The starting design was a 66-residue minibinder modelled against an archaeal adenylate kinase. All structures and binding changes described here were computed, not measured in the lab.

Target sequence: MKVIIGGIPGVGKTTVLDELVKEGFRVENYGDAMLKEAISRDYAKNRDELRKLPVEKQKEIQKVAADKLAQISDVIIDTHFSINTKGGYLPGLPVKVLEAINPDLFISIEADPLEIFERRKNDPRRNRDKDSLERIRAHLDANRSYGITYSAMTGSPFLVVMNENGKVKEASAKIISVIRPNDGGEQ

Starting design: NMFDIILDVLKRIGDTKGYNMIKKTKDWFEEEYGPNLDVDFVVTEDEDGDLVIVPAPFADLVEEFQ

Modelled complex:
Amino acid sequence: MKVIIGGIPGVGKTTVLDELVKEGFRVENYGDAMLKEAISRDYAKNRDELRKLPVEKQKEIQKVAADKLAQISDVIIDTHFSINTKGGYLPGLPVKVLEAINPDLFISIEADPLEIFERRKNDPRRNRDKDSLERIRAHLDANRSYGITYSAMTGSPFLVVMNENGKVKEASAKIISVIRPNDGGEQ
Amino acid sequence: NMFDIILDVLKRIGDTKGYNMIKKTKDWFEEEYGPNLDVDFVVTEDEDGDLVIVPAPFADLVEEFQ
Repeated sequence: MKVIIGGIPGVGKTTVLDELVKEGFRVENYGDAMLKEAISRDYAKNRDELRKLPVEKQKEIQKVAADKLAQISDVIIDTHFSINTKGGYLPGLPVKVLEAINPDLFISIEADPLEIFERRKNDPRRNRDKDSLERIRAHLDANRSYGITYSAMTGSPFLVVMNENGKVKEASAKIISVIRPNDGGEQ
Repeated sequence: NMFDIILDVLKRIGDTKGYNMIKKTKDWFEEEYGPNLDVDFVVTEDEDGDLVIVPAPFADLVEEFQ
């Protein structure tokens, strides 16, 4: 079963994915998969060199990473449905990558916009004065709309999972119940 | 183009809010780059430092927004 998981910054996607890894699920980050392929082919030594590769090599790496992830029988693919910019919200998954993965399920990890706002404010890595509750709501809406679109394009079901403060195990348990309905409920 | 596929799906499912938001994004980029947005995706970094893929003309906008 191939599952694609997305969620905007501050929903706690990494924390939910960490719980899934503890439960024995294989989690693969798409960005990391691209970097691994670029390194193994001697195209790049690091992420900065990868970003500077000619467009044709970057396209190759996108496809090869997707193809390798698609060969894994049971995998959770950590990626991005949408990318926030000054000009709006960009699609984060081109048709060719979606076709290569051929997922069985899309999961959008979401949270209350106020909880996201507070998490972002308390994150020392973030220094964005332009993070507002209104912009967080807009990004959540756009991200869900992109995810539903990818679901429709691939014919795969779409699931929203809420990750409330202090309830990461409940969020991970919901995902497990859908991915392994006979096993997830008993573990 | 990818925007046209996405907008068609959003229209069919009745997601008016999503349609309008993504239409604004498409219209902005058509004004800057012309009406044919059949472009390749390139690798950049998001605000959390994750490697992501975006349409090539827009990679600098992701960095600027950081």

The binder's first two helices lay against target residues G87–V95 and the target helix carrying D141, Y146 and M153. Its two strands reached target M34, Q58, Q62 and I83, while its third helix covered target T85 and L90. Each variant was compared with the template, the best design up to that point.

## I6S+D48I+F58L+F65L

Binder I6 packed against target P91, Y146 and T149, and D48 formed a salt bridge with target R126. F58 touched target L90, while F65 contacted target N84–K86, K130 and R135. With all four substitutions, the complex was predicted to remain about as stable as before.

S6 hydrogen-bonded to target T149, I48 lay against target R125 and R126, L58 still met target L90, and L65 retained only target T85. The lost contacts may have been dispensable or offset by new ones. The template was kept.

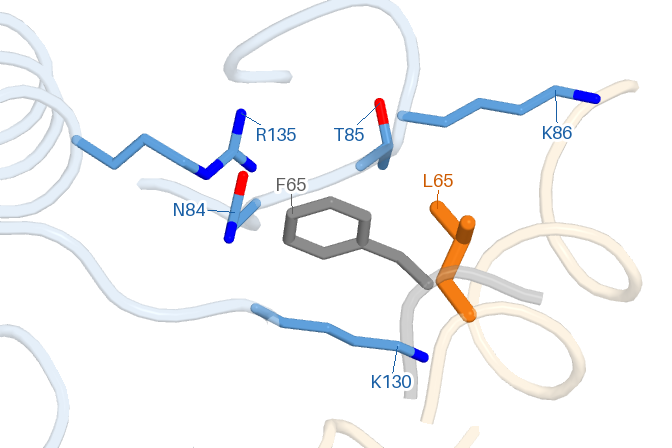
F65L near target N84, T85, K86, K130 and R135, with the old side chain gray, the new one orange and target residues blue. The close-ups each come from a single predicted structure, whose polar contacts are dashed; the description keeps to bonds found in a majority of the models.

## F58L

Binder F58, in the third helix, rested on target L90. After F58L alone, the modelled interface was plausibly as stable as before.

Leucine preserved that contact, suggesting that it did not require an aromatic ring. The template was unchanged.

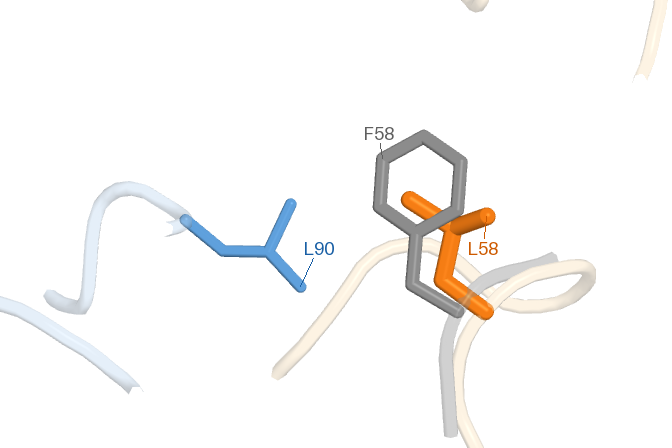
F58L beside target L90.

## W28F

Binder W28, in the second helix, lay over target G87. With W28F, predicted binding held steady against the template.

Phenylalanine covered the same glycine, so the smaller ring apparently sufficed. The substitution was not retained.

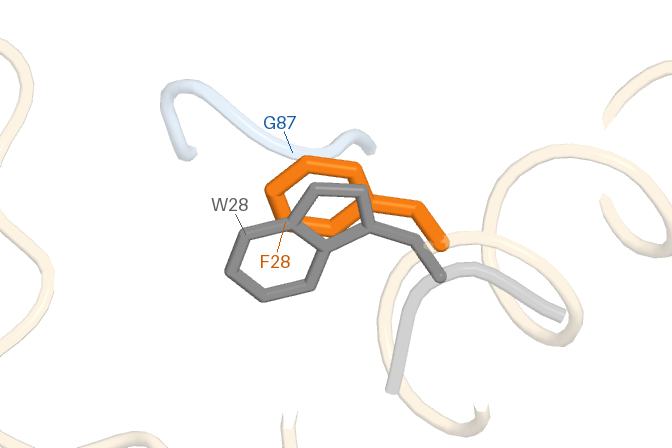
W28F beside target G87.

## F41L+E47S+I53V+Q66M

Binder F41 touched target P91 and P94 and made a backbone hydrogen bond to target Q62. E47 paired with target R126, I53 contacted target Y30, M34, Q62 and P94, and Q66 had no lasting partner. Introduced into the template, these substitutions preserved predicted binding.

L41 lost target P91, V53 lost target Y30, S47 exchanged the salt bridge for a hydrogen bond, and M66 stayed unengaged. The strands seemed to tolerate smaller hydrophobic residues, but the variant was not adopted.

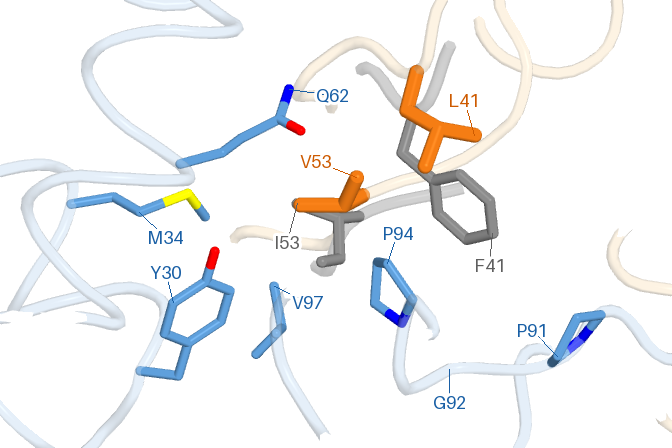
I53V and F41L near target Y30, M34, Q62, P91 and P94.

## M2E

Binder M2, at the start of the first helix, packed against target P91, P94, V95, Y150 and M153. The predicted effect of M2E was a gain in affinity.

Glutamate touched only target V95 but hydrogen-bonded to its backbone, and binder I5 also reached that valine. Target V95 begins a helix, where exposed backbone NH groups often suit a carboxylate, which may explain why the reduced packing was affordable. This variant became the template.

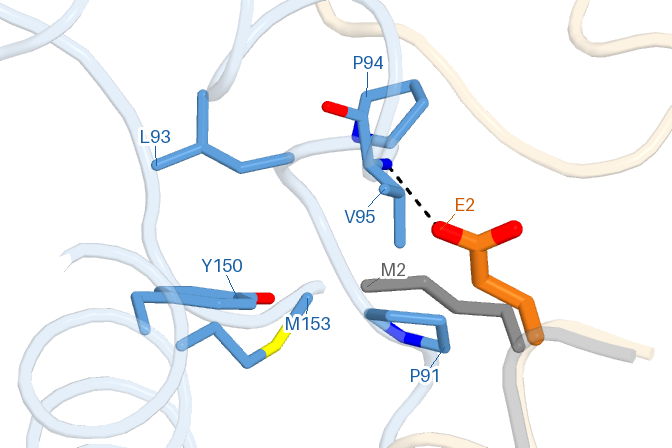
M2E near target P91, P94, V95, Y150 and M153.

## E2Q

Binder E2 contacted target V95 and hydrogen-bonded to its backbone. Variant E2Q, assessed against the target, showed a loss in predicted affinity.

Glutamine kept that bond, added another to the backbone of target L93 and touched target P91 and P94, although binder I5 lost target V95. Since the two side chains are similar in shape, the negative charge probably mattered more than the extra contacts. E2 was kept.

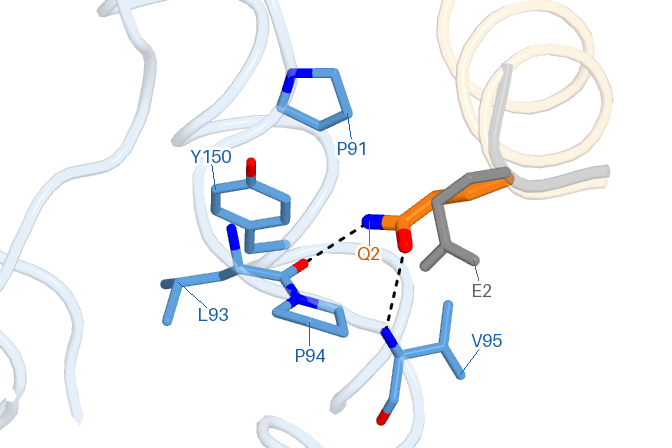
E2Q near target P91, L93, P94 and V95.

## E2Q+F41Y+I53V+E64P

Binder E2 engaged target V95, and F41 met target Q62 and P94. I53 touched target Y30, M34, Q62 and P94, while E64 formed a salt bridge with target K86. Owing to this combination, the complex was predicted to weaken.

Y41 and V53 kept their partners, Q2 hydrogen-bonded to the backbone of target L93 instead of V95, and P64 lost the salt bridge. E2Q had been unfavorable alone and could account for the decline, though proline may also have disturbed the third helix. The template stood.

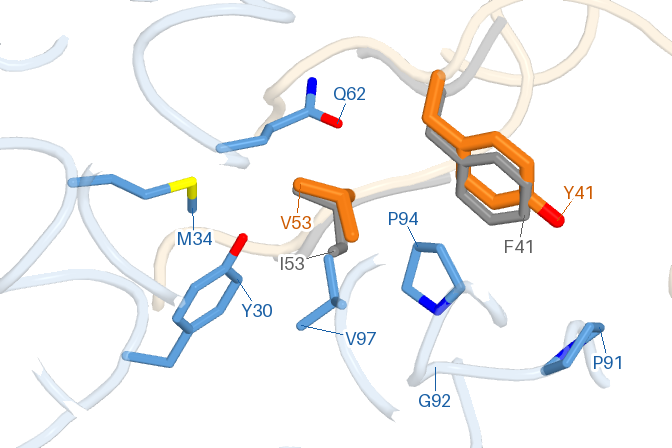
I53V and F41Y near target Y30, M34, Q62 and P94.

## F65Y

Binder F65, near the C-terminus, lay against target N84, T85 and K86. After F65Y, the predicted interface was plausibly no more or less stable.

Tyrosine made no persistent contact, suggesting that this end of the binder contributed little. F65 was retained.

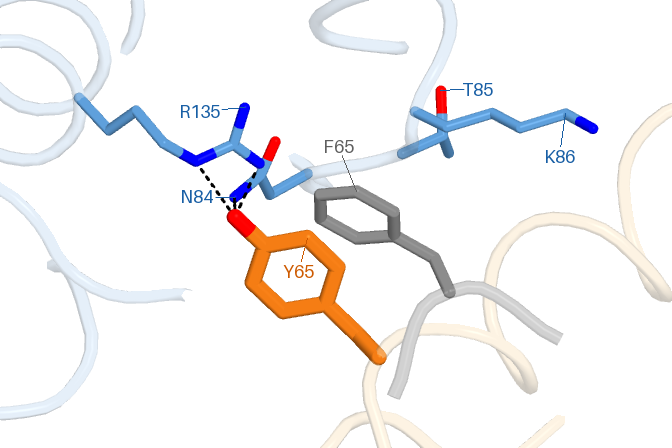
F65Y near target N84, T85, K86 and R135.

## E2K

Binder E2 held its hydrogen bond to the backbone of target V95. With E2K, predicted binding deteriorated sharply relative to the template.

Lysine found no stable partner, and binder I5 again lost target V95. Its amine cannot accept a hydrogen bond, and positive charge is generally disfavored at the start of a helix. The order of glutamate, glutamine and then lysine was consistent with a charge preference, and E2 stayed.

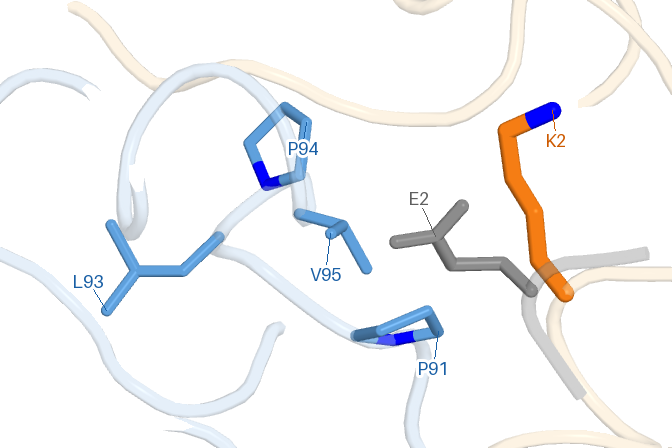
E2K near target P91, L93, P94 and V95.

## F41Y+L51M

Binder F41 contacted target Q62 and P94, and binder L51, in the second strand, touched target G31, R47 and R51. Built into the template, the pair left predicted binding about the same.

Y41 reproduced the phenylalanine's contacts, while M51 traded target R51 for L50. Similar hydrophobic bulk apparently served equally well, and neither substitution was adopted here.

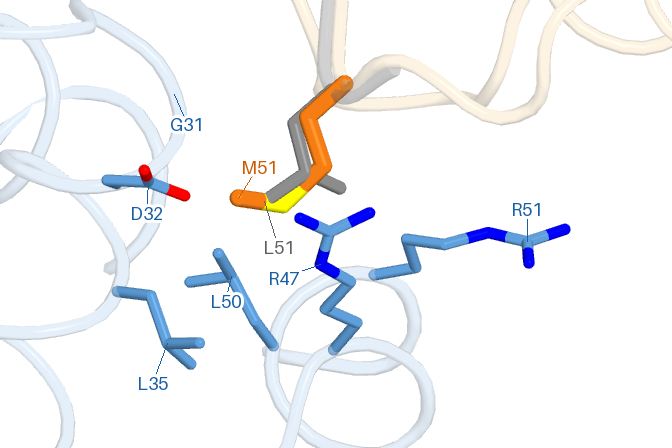
L51M near target G31, R47, L50 and R51.

## D15V+E47F

Binder D15 hydrogen-bonded to target S145, while binder E47 only grazed target P9 and R126 in this template. The predictions indicated probably no real difference in affinity.

V15 brushed target S145 and I148, and F47 had no consistent partner. Neither polar loop residue appeared essential. The template was unchanged.

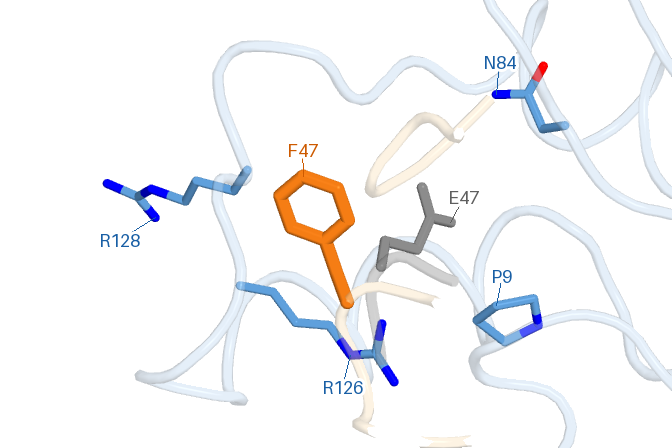
E47F near target P9, N84, R126 and R128.

## T25S+F58L

Binder T25, in the second helix, touched target G88 and Y89 and hydrogen-bonded to the latter's backbone. Binder F58 rested on target L90. Assessed against the target, this variant gained predicted affinity.

Serine kept the hydrogen bond, leucine kept target L90, and binder F29 and L61 gained target G88 and K86, respectively. Smaller side chains may have let the helices settle closer to this stretch. F58L had been neutral in the starting design, but T25S was never tested alone, so the credit remained with the pair. Both entered the template.

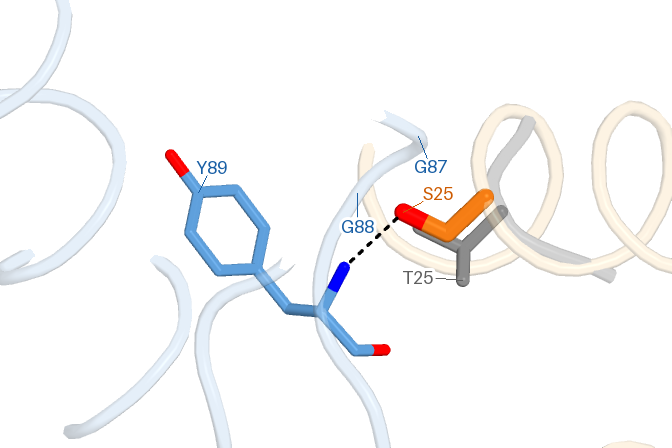
T25S beside target G87, G88 and Y89.

## E31A+F41Y+V43I+P57L

Binder E31 and P57 had no lasting target contacts, and F41 met target Q62 and P94. V43, in the first strand, packed against target M34, L50 and Q58, with a backbone hydrogen bond to Q58. With these substitutions, the complex was predicted to strengthen.

I43 kept those interactions and also reached target Q62, Y41 kept its predecessor's partners, and A31 and L57 remained unengaged. Isoleucine may have filled its site better, and alanine and leucine may have favored the binder's helices, but no effect was isolated. All four were carried forward.

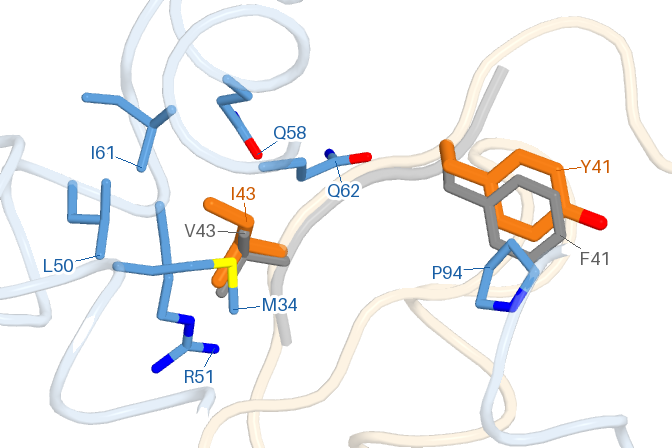
V43I and F41Y near target M34, L50, Q58, Q62 and P94.

## I13V

Binder I13, in the first helix, made only glancing contact with target I148. After I13V, the modelled interface was plausibly just as stable.

Valine brushed target I148 and A152, as might be expected of a peripheral position. I13 was kept.

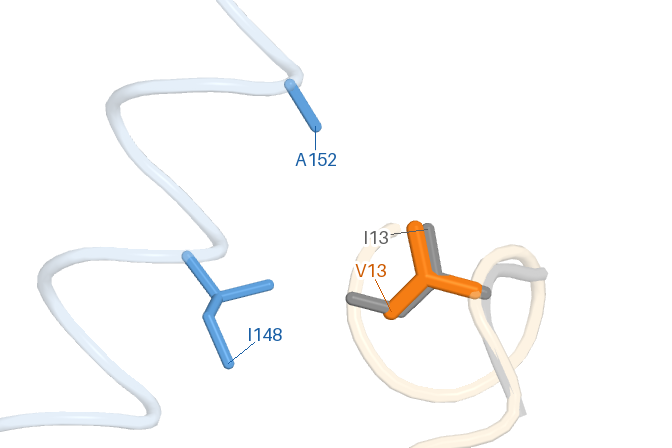
I13V near target I148 and A152.

## F3Y+D40E

Binder F3 packed against target L90 and P91. Binder D40 touched target V55 and paired with target K59, close to the like-charged target E56. With F3Y+D40E, predicted binding deteriorated against the template.

Y3 hydrogen-bonded to the backbone of target Y89 but lost L90, while E40 kept both the salt bridge and the acidic neighbor. Burying a hydroxyl or lengthening the acidic side chain may have been costly, but the two could not be separated. Neither was retained.

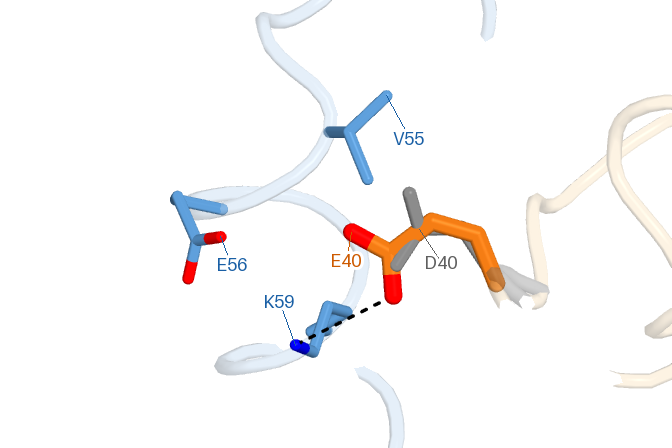
D40E near target V55, E56 and K59.

## Final design and target preferences

The best design carried M2E+T25S+E31A+F41Y+V43I+P57L+F58L. It was predicted to bind far better than the starting design, with a confidently modelled interface.

Final design: NEFDIILDVLKRIGDTKGYNMIKKSKDWFEAEYGPNLDVDYVITEDEDGDLVIVPALLADLVEEFQ

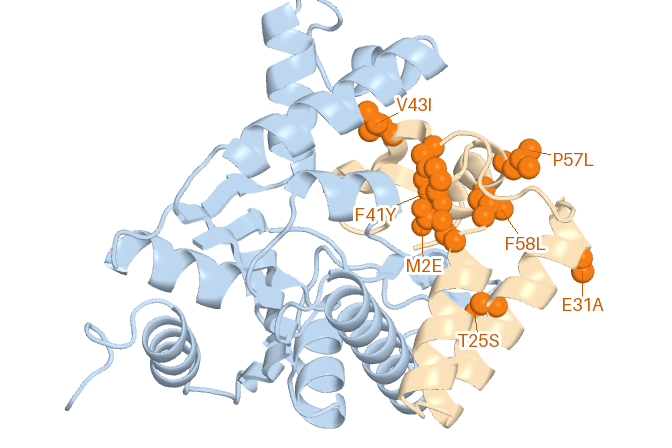
The final complex, with the target pale blue, the binder pale orange and side chains that differ from the start as orange spheres.

The predictions most clearly favored glutamate at binder position 2, against the backbone of target V95. As parts of combinations, they also favored a small hydroxyl side chain at 25 beside target Y89, leucine at 58 on target L90, and isoleucine at 43 among target M34, L50, Q58 and Q62.

Hydrophobic binder residues F3, Y41 and I53 covered target L90, P91 and P94 between them, and the backbones of binder 41 and 43 bonded to target Q62 and Q58. Binder K17, D40 and E45 supplied complementary charges to target D141, K59 and R47, though their importance was not isolated. Binder positions 13, 28, 47 and 65 tolerated the replacements tried. The predictions argued against glutamine and especially lysine at position 2, and against combining F3Y with D40E.